Designing a nanobody against a crAss001_48 related protein from Streptococcus equi

A phenylalanine near the end of a target helix marks this site on the crAss001_48 related protein of Streptococcus equi, offering an aromatic ring on a surface rich in charged side chains. The binder is a 122-residue nanobody.

Target sequence: MMFKKRIKDGKNHAIITGGAGYKTEDNKMKPHQKRFVEEYRQLTQRLSKLDKMLKKYAQGTLGFEPDCPIRLLQEQRRVMSEYVDILEARAKFEGVDLE

Starting nanobody: QVQLQESGGGLVQPGGSLRLSCSASGSTSLIRATGWYRQALGKQRELVANILRGGSTYYIDSVKGRFTISRDNAKNMVYLQMNSLKPEDTAVYFCNAIARLSPFSVERADYWGQGTQVTVSS

Backbone model:
């Protein structure tokens, strides 16, 4: 049985973050990196709101009927999730901390 | 959650080939990206290759043209085919996956395997 604990060996653990933490050599982000992190923060916030609405819809607890087909909103969620995937991959290659 | 197990490491001569495998189990439908990292003795762990849920692949410059990351979704396997191996490729290779915490969560976590040793020695 494989445990996902961080403490013992630093390998098989769950990290609740958007990816690996990286910093520039001088511990200071460049201006374009700061804009990148803010873009990521805003995108994940908007995605979180969409996720919450879709969850309530699926549970039958949403207090209103959406103005557009639910499948279109699910497609929007899918596209936004792919964008998050790309931003996280960019952060890994660019050495940007998304925490 | 997600458990990862690497295999396929070993000792090989320069110019040789190895294929690393990463088996994923658990909540694999939540995985958004899988990749390979490596850590040489005395060095920091570095990204080698990444494959996103949509299928696109990305590599660091030093392995382009020599390494290929691929995925078999039916088997929950990710592979790293390593050709034209050089002594500087010697490292412990780790499989990594980024997965959502739940189907409706934007929050993501990293999961890691234990690593598999690759040694390229003349």
């Amino acid at each position: 049985m494989m445990f996902k604990k961080r403490i013992k060996d630093g390998k098989n653990h769950a990290i609740i973050t958007g990816g690996a933490g990286y910093k520039t050599e001088d511990n200071k982000m460049k201006p374009h990196q700061k804009r990148f992190v803010e873009e990521y923060r805003q995108l994940t916030q908007r995605l979180s709101k969409l996720d919450k609405m879709l969850k309530k819809y699926a549970q039958g607890t949403l207090g209103f009927e959406p103005d557009c087909p639910i499948r279109l909103l699910q497609e929007q969620r899918r596209v936004m999730s792919e964008y998050v995937d790309i931003l996280e991959a960019r952060a890994k290659f660019e050495g940007v901390d998304l925490e | 959650q997600v458990q990862l197990q690497e295999s396929g490491g070993g000792l090989v001569q320069p110019g040789g080939s190895l294929r690393l495998s990463c088996s994923a189990s658990g909540s694999t439908s939540l995985i958004r990206a899988t990749g390979w990292y490596r850590q040489a003795l005395g060095k920091q762990r570095e990204l080698v290759a990444n494959i996103l849920r949509g299928g696109s692949t990305y590599y660091i410059d030093s392995v382009k043209g020599r390494f290929t990351i691929s995925r078999d979704n039916a088997k929950n396997m990710v592979y790293l085919q390593m050709n034209s191996l050089k002594p500087e490729d010697t490292a412990v290779y780790f499989c990594n996956a980024i997965a959502r915490l739940s189907p409706f969560s934007v929050e993501r976590a990293d999961y890691w395997g234990q690593g598999t040793q690759v040694t390229v020695s003349s």

Every structure and every effect on binding here is computed, not measured. Numbering is sequential along each chain and follows no antibody scheme.

At the start, binder Leu47, Tyr58 and Ile60 surround that ring, target Phe93. Binder Leu52 lies against target Asp85, Ile86 and Ala89, while binder Arg32 and the CDR3 loop supply salt bridges. Each mutant is made from the best design so far, called the parent, and compared with it.

1. Does R100Y/S105A improve or worsen predicted binding? Result: It worsens it. In CDR3, Tyr100 hydrogen-bonds to target Ser81 where arginine had no steady partner, and position 105 trades a light touch on target Asp51 for one on Lys55. The binder shifts, gaining some contacts but losing the backbone hydrogen bond from its Pro103 to target Arg77. The gains apparently fail to cover the losses.

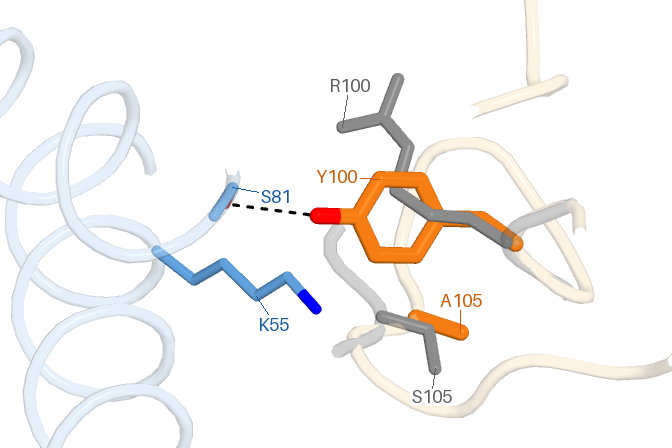
R100Y/S105A near target Lys55 and Ser81, with the parent laid onto the mutant's pose, old side chains gray, new ones orange and target residues blue. In every panel, a dashed line is a polar contact in that particular model; only those that persist from model to model count as bonds in the text.

2. Is R32N/L52P/Y111L predicted to be a better binder than the parent? Result: No, a poorer one. Neutral Asn32 in CDR1 loses arginine's salt bridge to target Asp85. Pro52 in CDR2 no longer reaches target Ala89, and Leu111 in CDR3 gives up a faint contact with target Ala14. Lost charge pairing and thinner packing are both plausible causes.

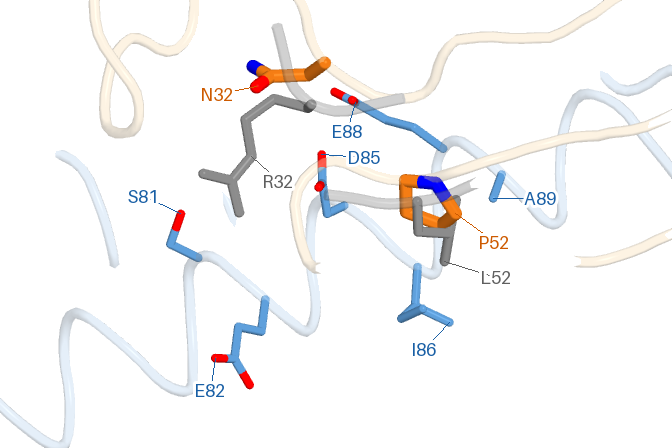
L52P and R32N beside target Asp85, Ile86 and Ala89.

3. Is modelled binding diminished in the D110E mutant? Result: No, it is enhanced. Asp110 in CDR3 grazes target Ala14, Ile15 and Thr17, whereas the longer glutamate holds no steady contact. The pose shifts and binder Arg100 gains a salt bridge to target Glu88, so the benefit may be indirect. D110E is carried forward.

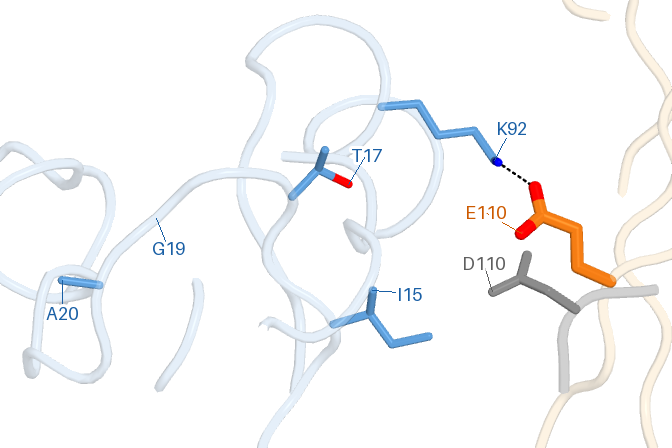
D110E with target Ile15, Thr17 and Lys92.

4. Does predicted binding rise after P103R? Result: No, it stays about flat, and the parent is kept. Either residue at this CDR3 position hydrogen-bonds to target Arg77 through its backbone, which may be why such different side chains fare alike.

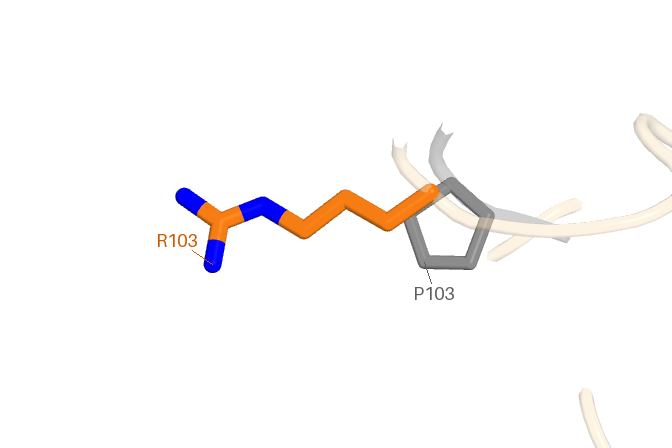
P103R, with no target residue near enough to be drawn.

5. How would you characterise the impact of L52W/R53W/I98A on the modelled bound state? Result: It is greatly destabilised. In the parent, Leu52 fits against the target helix, Arg53 brushes target Asp85, and Ile98 rests on target Lys92. The mutant cannot be placed reliably, so its contacts are unknown. Adjacent tryptophans may crowd CDR2 while alanine removes packing from CDR3.

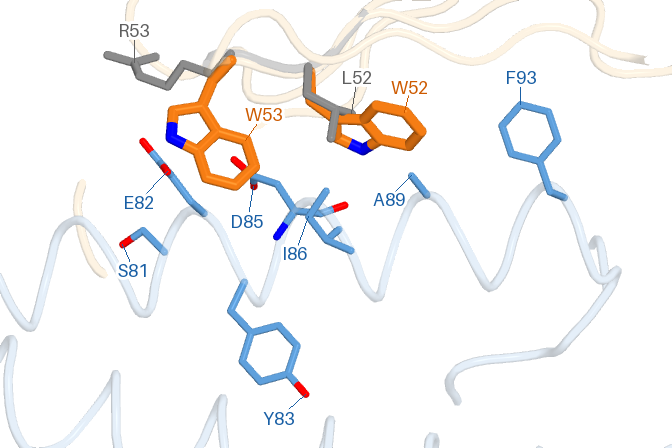
L52W and R53W laid onto the parent's pose, near target Asp85, Ile86, Ala89 and Phe93.

6. Can you tell whether R32V/L52Y/I98L improves or worsens predicted binding? Result: It worsens it greatly. Binder Val32 touches target Asp85 but cannot pair with its charge, and binder Leu98 leaves target Lys92. Binder Tyr52 now lies on target Ala89 and Phe93, while framework Leu47 and Ile60 lose that ring. The larger tyrosine may displace them, though no replacement is tested alone.

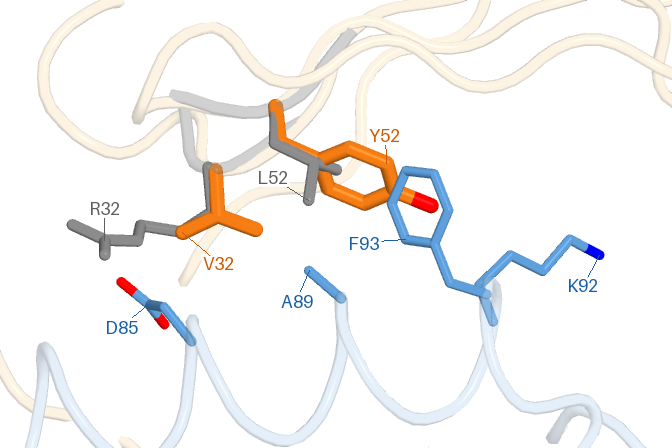
L52Y and R32V near target Asp85, Ala89, Lys92 and Phe93, with the parent laid onto the mutant's pose.

7. Is the L101P version expected to bind better than the parent? Result: No, it is predicted to be poorer. Neither residue at this CDR3 position holds the target steadily. However, binder Pro103 loses its hydrogen bond to target Arg77, and binder Val106 leaves target Ser48. Proline restricts the backbone and may remove support that leucine gives the loop.

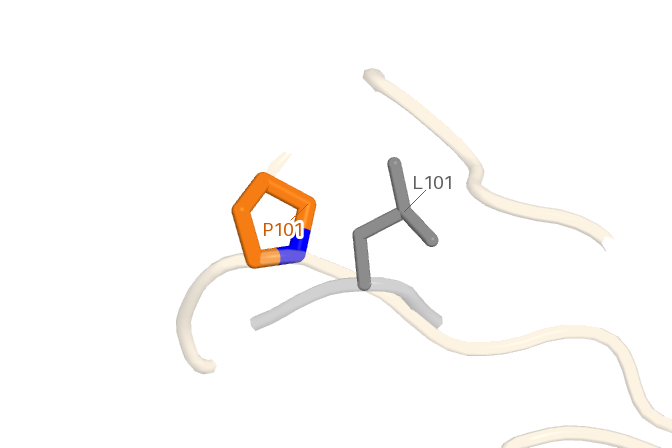
L101P, with no target residue within drawing range.

8. Is computed binding diminished by Y59F? Result: No, it is essentially undiminished, and the parent stays. This CDR2 residue only skims target Phe93 with or without its hydroxyl, suggesting that the group contributes little. Binder Phe104 loses contact with target Asp51 at no evident cost.

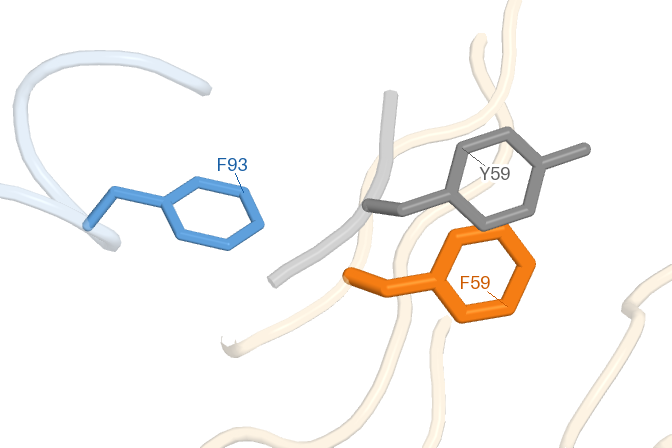
Y59F beside target Phe93.

9. Does modelled binding rise after Y58R? Result: No, it falls. Both tyrosine and arginine at this CDR2 position lie against target Phe93, so the contacts do not explain the loss. A long, charged side chain may be less suitable at this nonpolar patch.

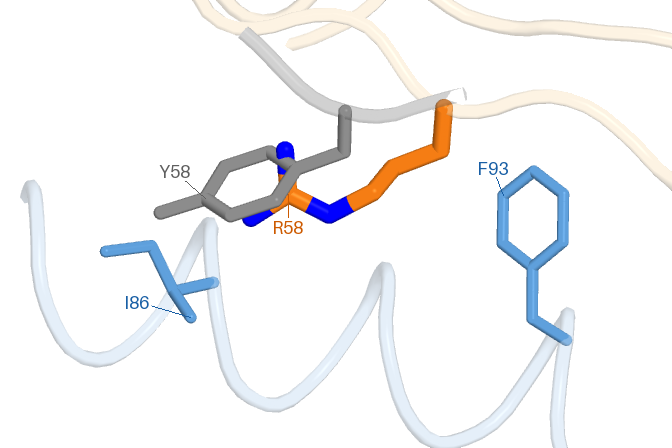
Y58R beside target Ile86 and Phe93.

10. What impact does Y59V have on the predicted bound state? Result: It is about unaltered, and the parent stays. Binder Val59 skims target Phe93 as tyrosine does, and binder Phe104 again leaves target Asp51. This peripheral position appears to need no aromatic ring.

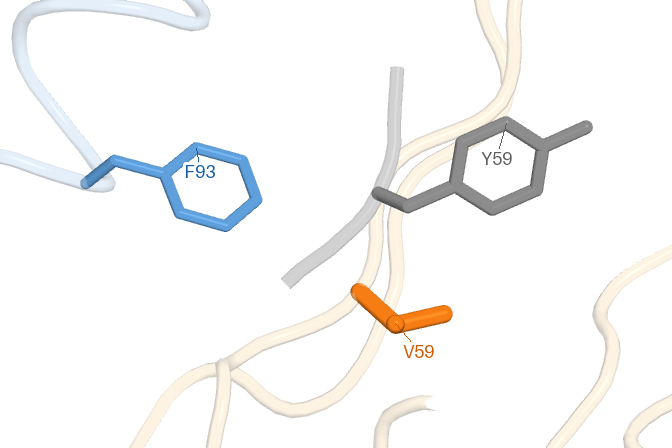
Y59V beside target Phe93.

11. Does L52K/E110D improve or worsen computed binding? Result: It worsens it greatly. No dependable pose emerges. Binder Lys52 introduces a charge where leucine covers target Ile86 and Ala89, which may be costly even with target Asp85 nearby. E110D also undoes an earlier gain, so lysine cannot take all the blame.

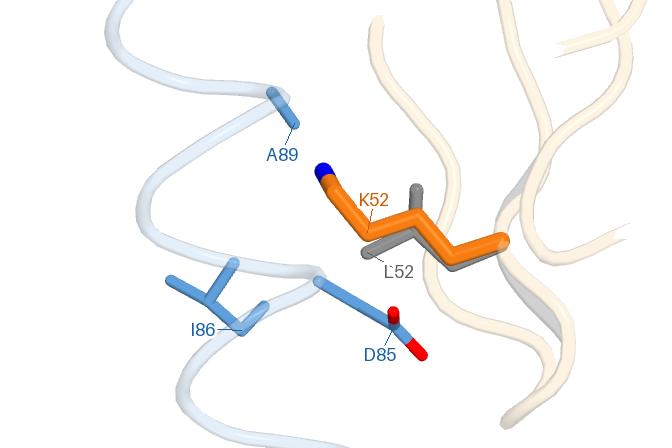
L52K laid onto the parent's pose, beside target Asp85, Ile86 and Ala89.

12. Would N96P be predicted to bind better than the parent? Result: No, far more poorly. Asn96, at the base of CDR3, only brushes target Lys92, and the mutant has no reliable placement. So faint a contact hardly explains the loss. Proline lacks a backbone amide hydrogen and may disturb the strand leading into the loop.

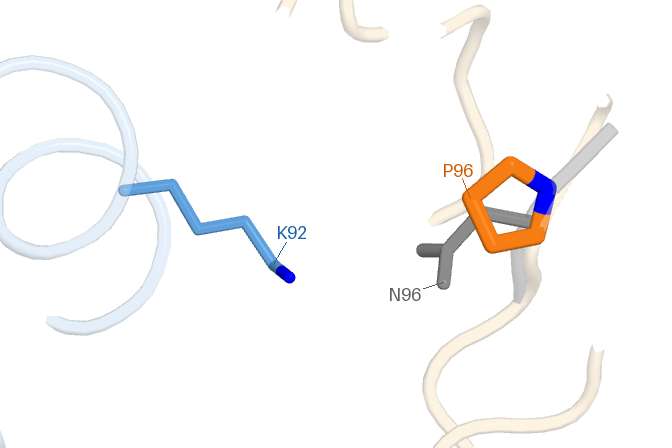
N96P laid onto the parent's pose, near target Lys92.

13. Is predicted binding diminished in the Y58N/F104Y mutant? Result: No, it is enhanced. Small, neutral Asn58 keeps the binder's contact with target Phe93. In CDR3, Phe104 lies against target Asp51 and Lys55, and Tyr104 adds target Leu54. A ring with a polar tip may suit this partly charged patch, although the credit cannot be divided. Both replacements are carried forward.

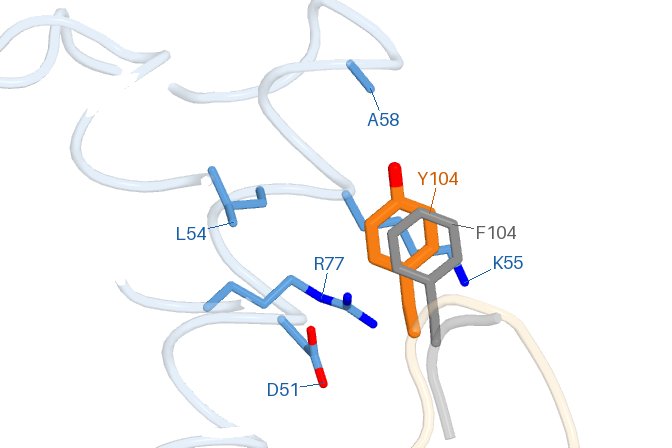
F104Y among target Asp51, Leu54, Lys55, Ala58 and Arg77.

14. Does computed binding rise after P103D/S105V/R108K? Result: Yes, it rises. Binder Asp103 forms a salt bridge with target Arg77 in place of proline's backbone hydrogen bond. Binder Lys108 keeps arginine's packing and salt bridge with target Glu88, and trades a hydrogen bond to target Tyr40 for a backbone-to-backbone one with Ile16. Binder Val105, like serine, only grazes target Asp51. The new pairings may help, but none is isolated, and arginine at binder position 103 carried no clear penalty. All three replacements are carried forward.

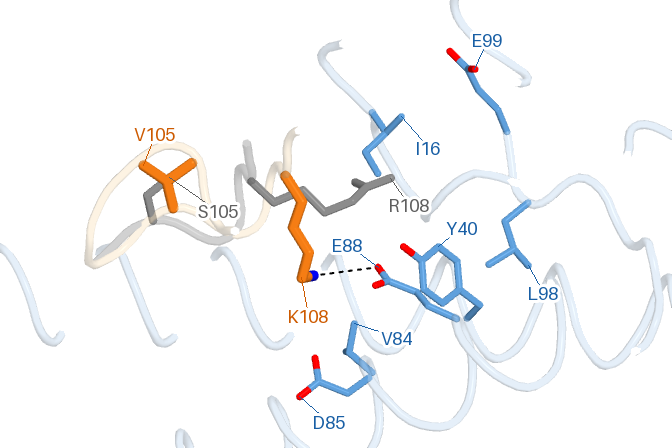
R108K and S105V with target Ile16, Tyr40, Asp85 and Glu88.

15. How does L101Q affect the modelled bound state? Result: It is greatly destabilised. Binder Leu101 has no steady target contact, and glutamine merely brushes target Phe3. Yet the pose shifts: despite gains elsewhere, binder Leu52 leaves target Asp85 and binder Arg100 loses a salt bridge with target Asp51. Together with L101P, this suggests that leucine helps organise CDR3.

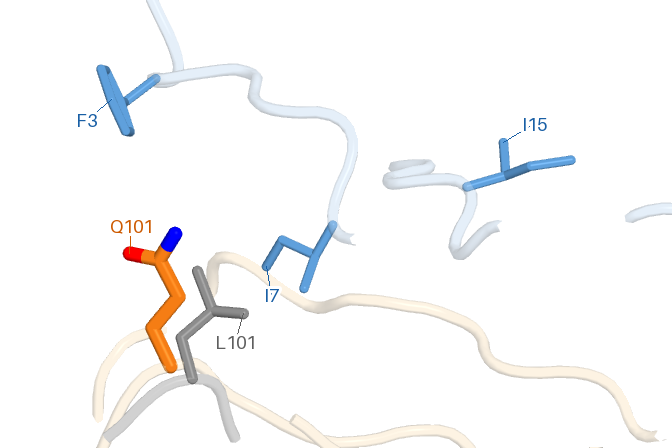
L101Q near target Phe3, Ile7 and Ile15.

16. Can you tell whether L52F/V106H/K108Y improves or worsens predicted binding? Result: It worsens it greatly. The mutant's position on the target is too uncertain to assign contacts. Binder Tyr108 lacks the charge to pair with target Glu88, and binder His106 is larger and more polar than the valine lying on target Leu47 and Ser48. Binder Phe52 adds bulk against the target helix. Any of these could contribute.

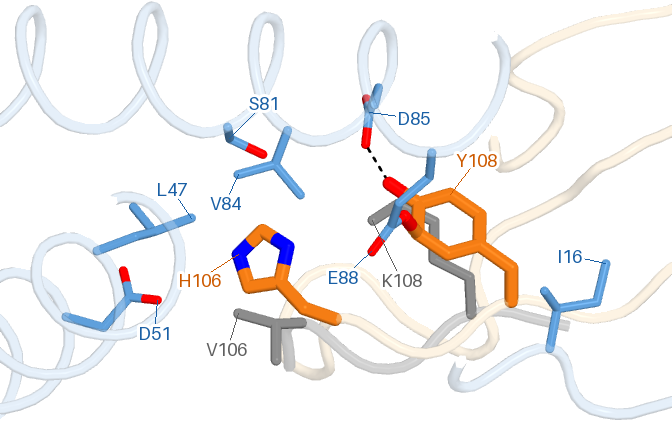
K108Y and V106H with target Ile16, Leu47, Asp51 and Glu88.

The best design overall is mutant 14, which carries Y58N/P103D/F104Y/S105V/R108K/D110E. It is predicted to bind far better than the starting nanobody, and its interface is modelled with confidence.

Final nanobody: QVQLQESGGGLVQPGGSLRLSCSASGSTSLIRATGWYRQALGKQRELVANILRGGSTNYIDSVKGRFTISRDNAKNMVYLQMNSLKPEDTAVYFCNAIARLSDYVVEKAEYWGQGTQVTVSS

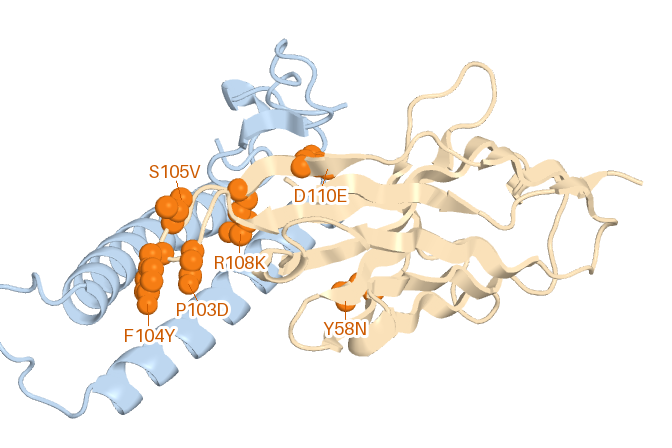
The whole final complex, with the target pale blue, the binder pale orange and side chains that differ from the start as orange spheres.

What does this target want from a binder? Along the helix bearing target Asp85, Glu88 and Phe93, the predictions favor positive charges beside compact nonpolar packing. Binder Arg32 pairs with target Asp85, and binder Lys108 with target Glu88. Binder Leu52 covers target Ile86 and Ala89, binder Ile98 rests on target Ile16 and Lys92, and the binder's uncharged Leu47, Asn58 and Ile60 surround target Phe93.

In CDR3, they favor a combination of an acid at 103 facing target Arg77, tyrosine at 104 over target Asp51, Leu54 and Lys55, and valine at 106 on target Leu47 and Ser48. Glutamate at binder position 110 is the only replacement shown to help on its own. In the final model it forms a salt bridge with target Lys92 and a backbone hydrogen bond with target Ala14.

The predictions argue against arginine at binder position 58, proline at 96, and proline or glutamine in place of Leu101, even though the last two positions have little direct contact. Every mutant that replaces binder Arg32 or Leu52 also fares worse, though always with other replacements present, so keeping both is a cautious inference. Binder position 59 tolerates phenylalanine or valine, with no predicted gain.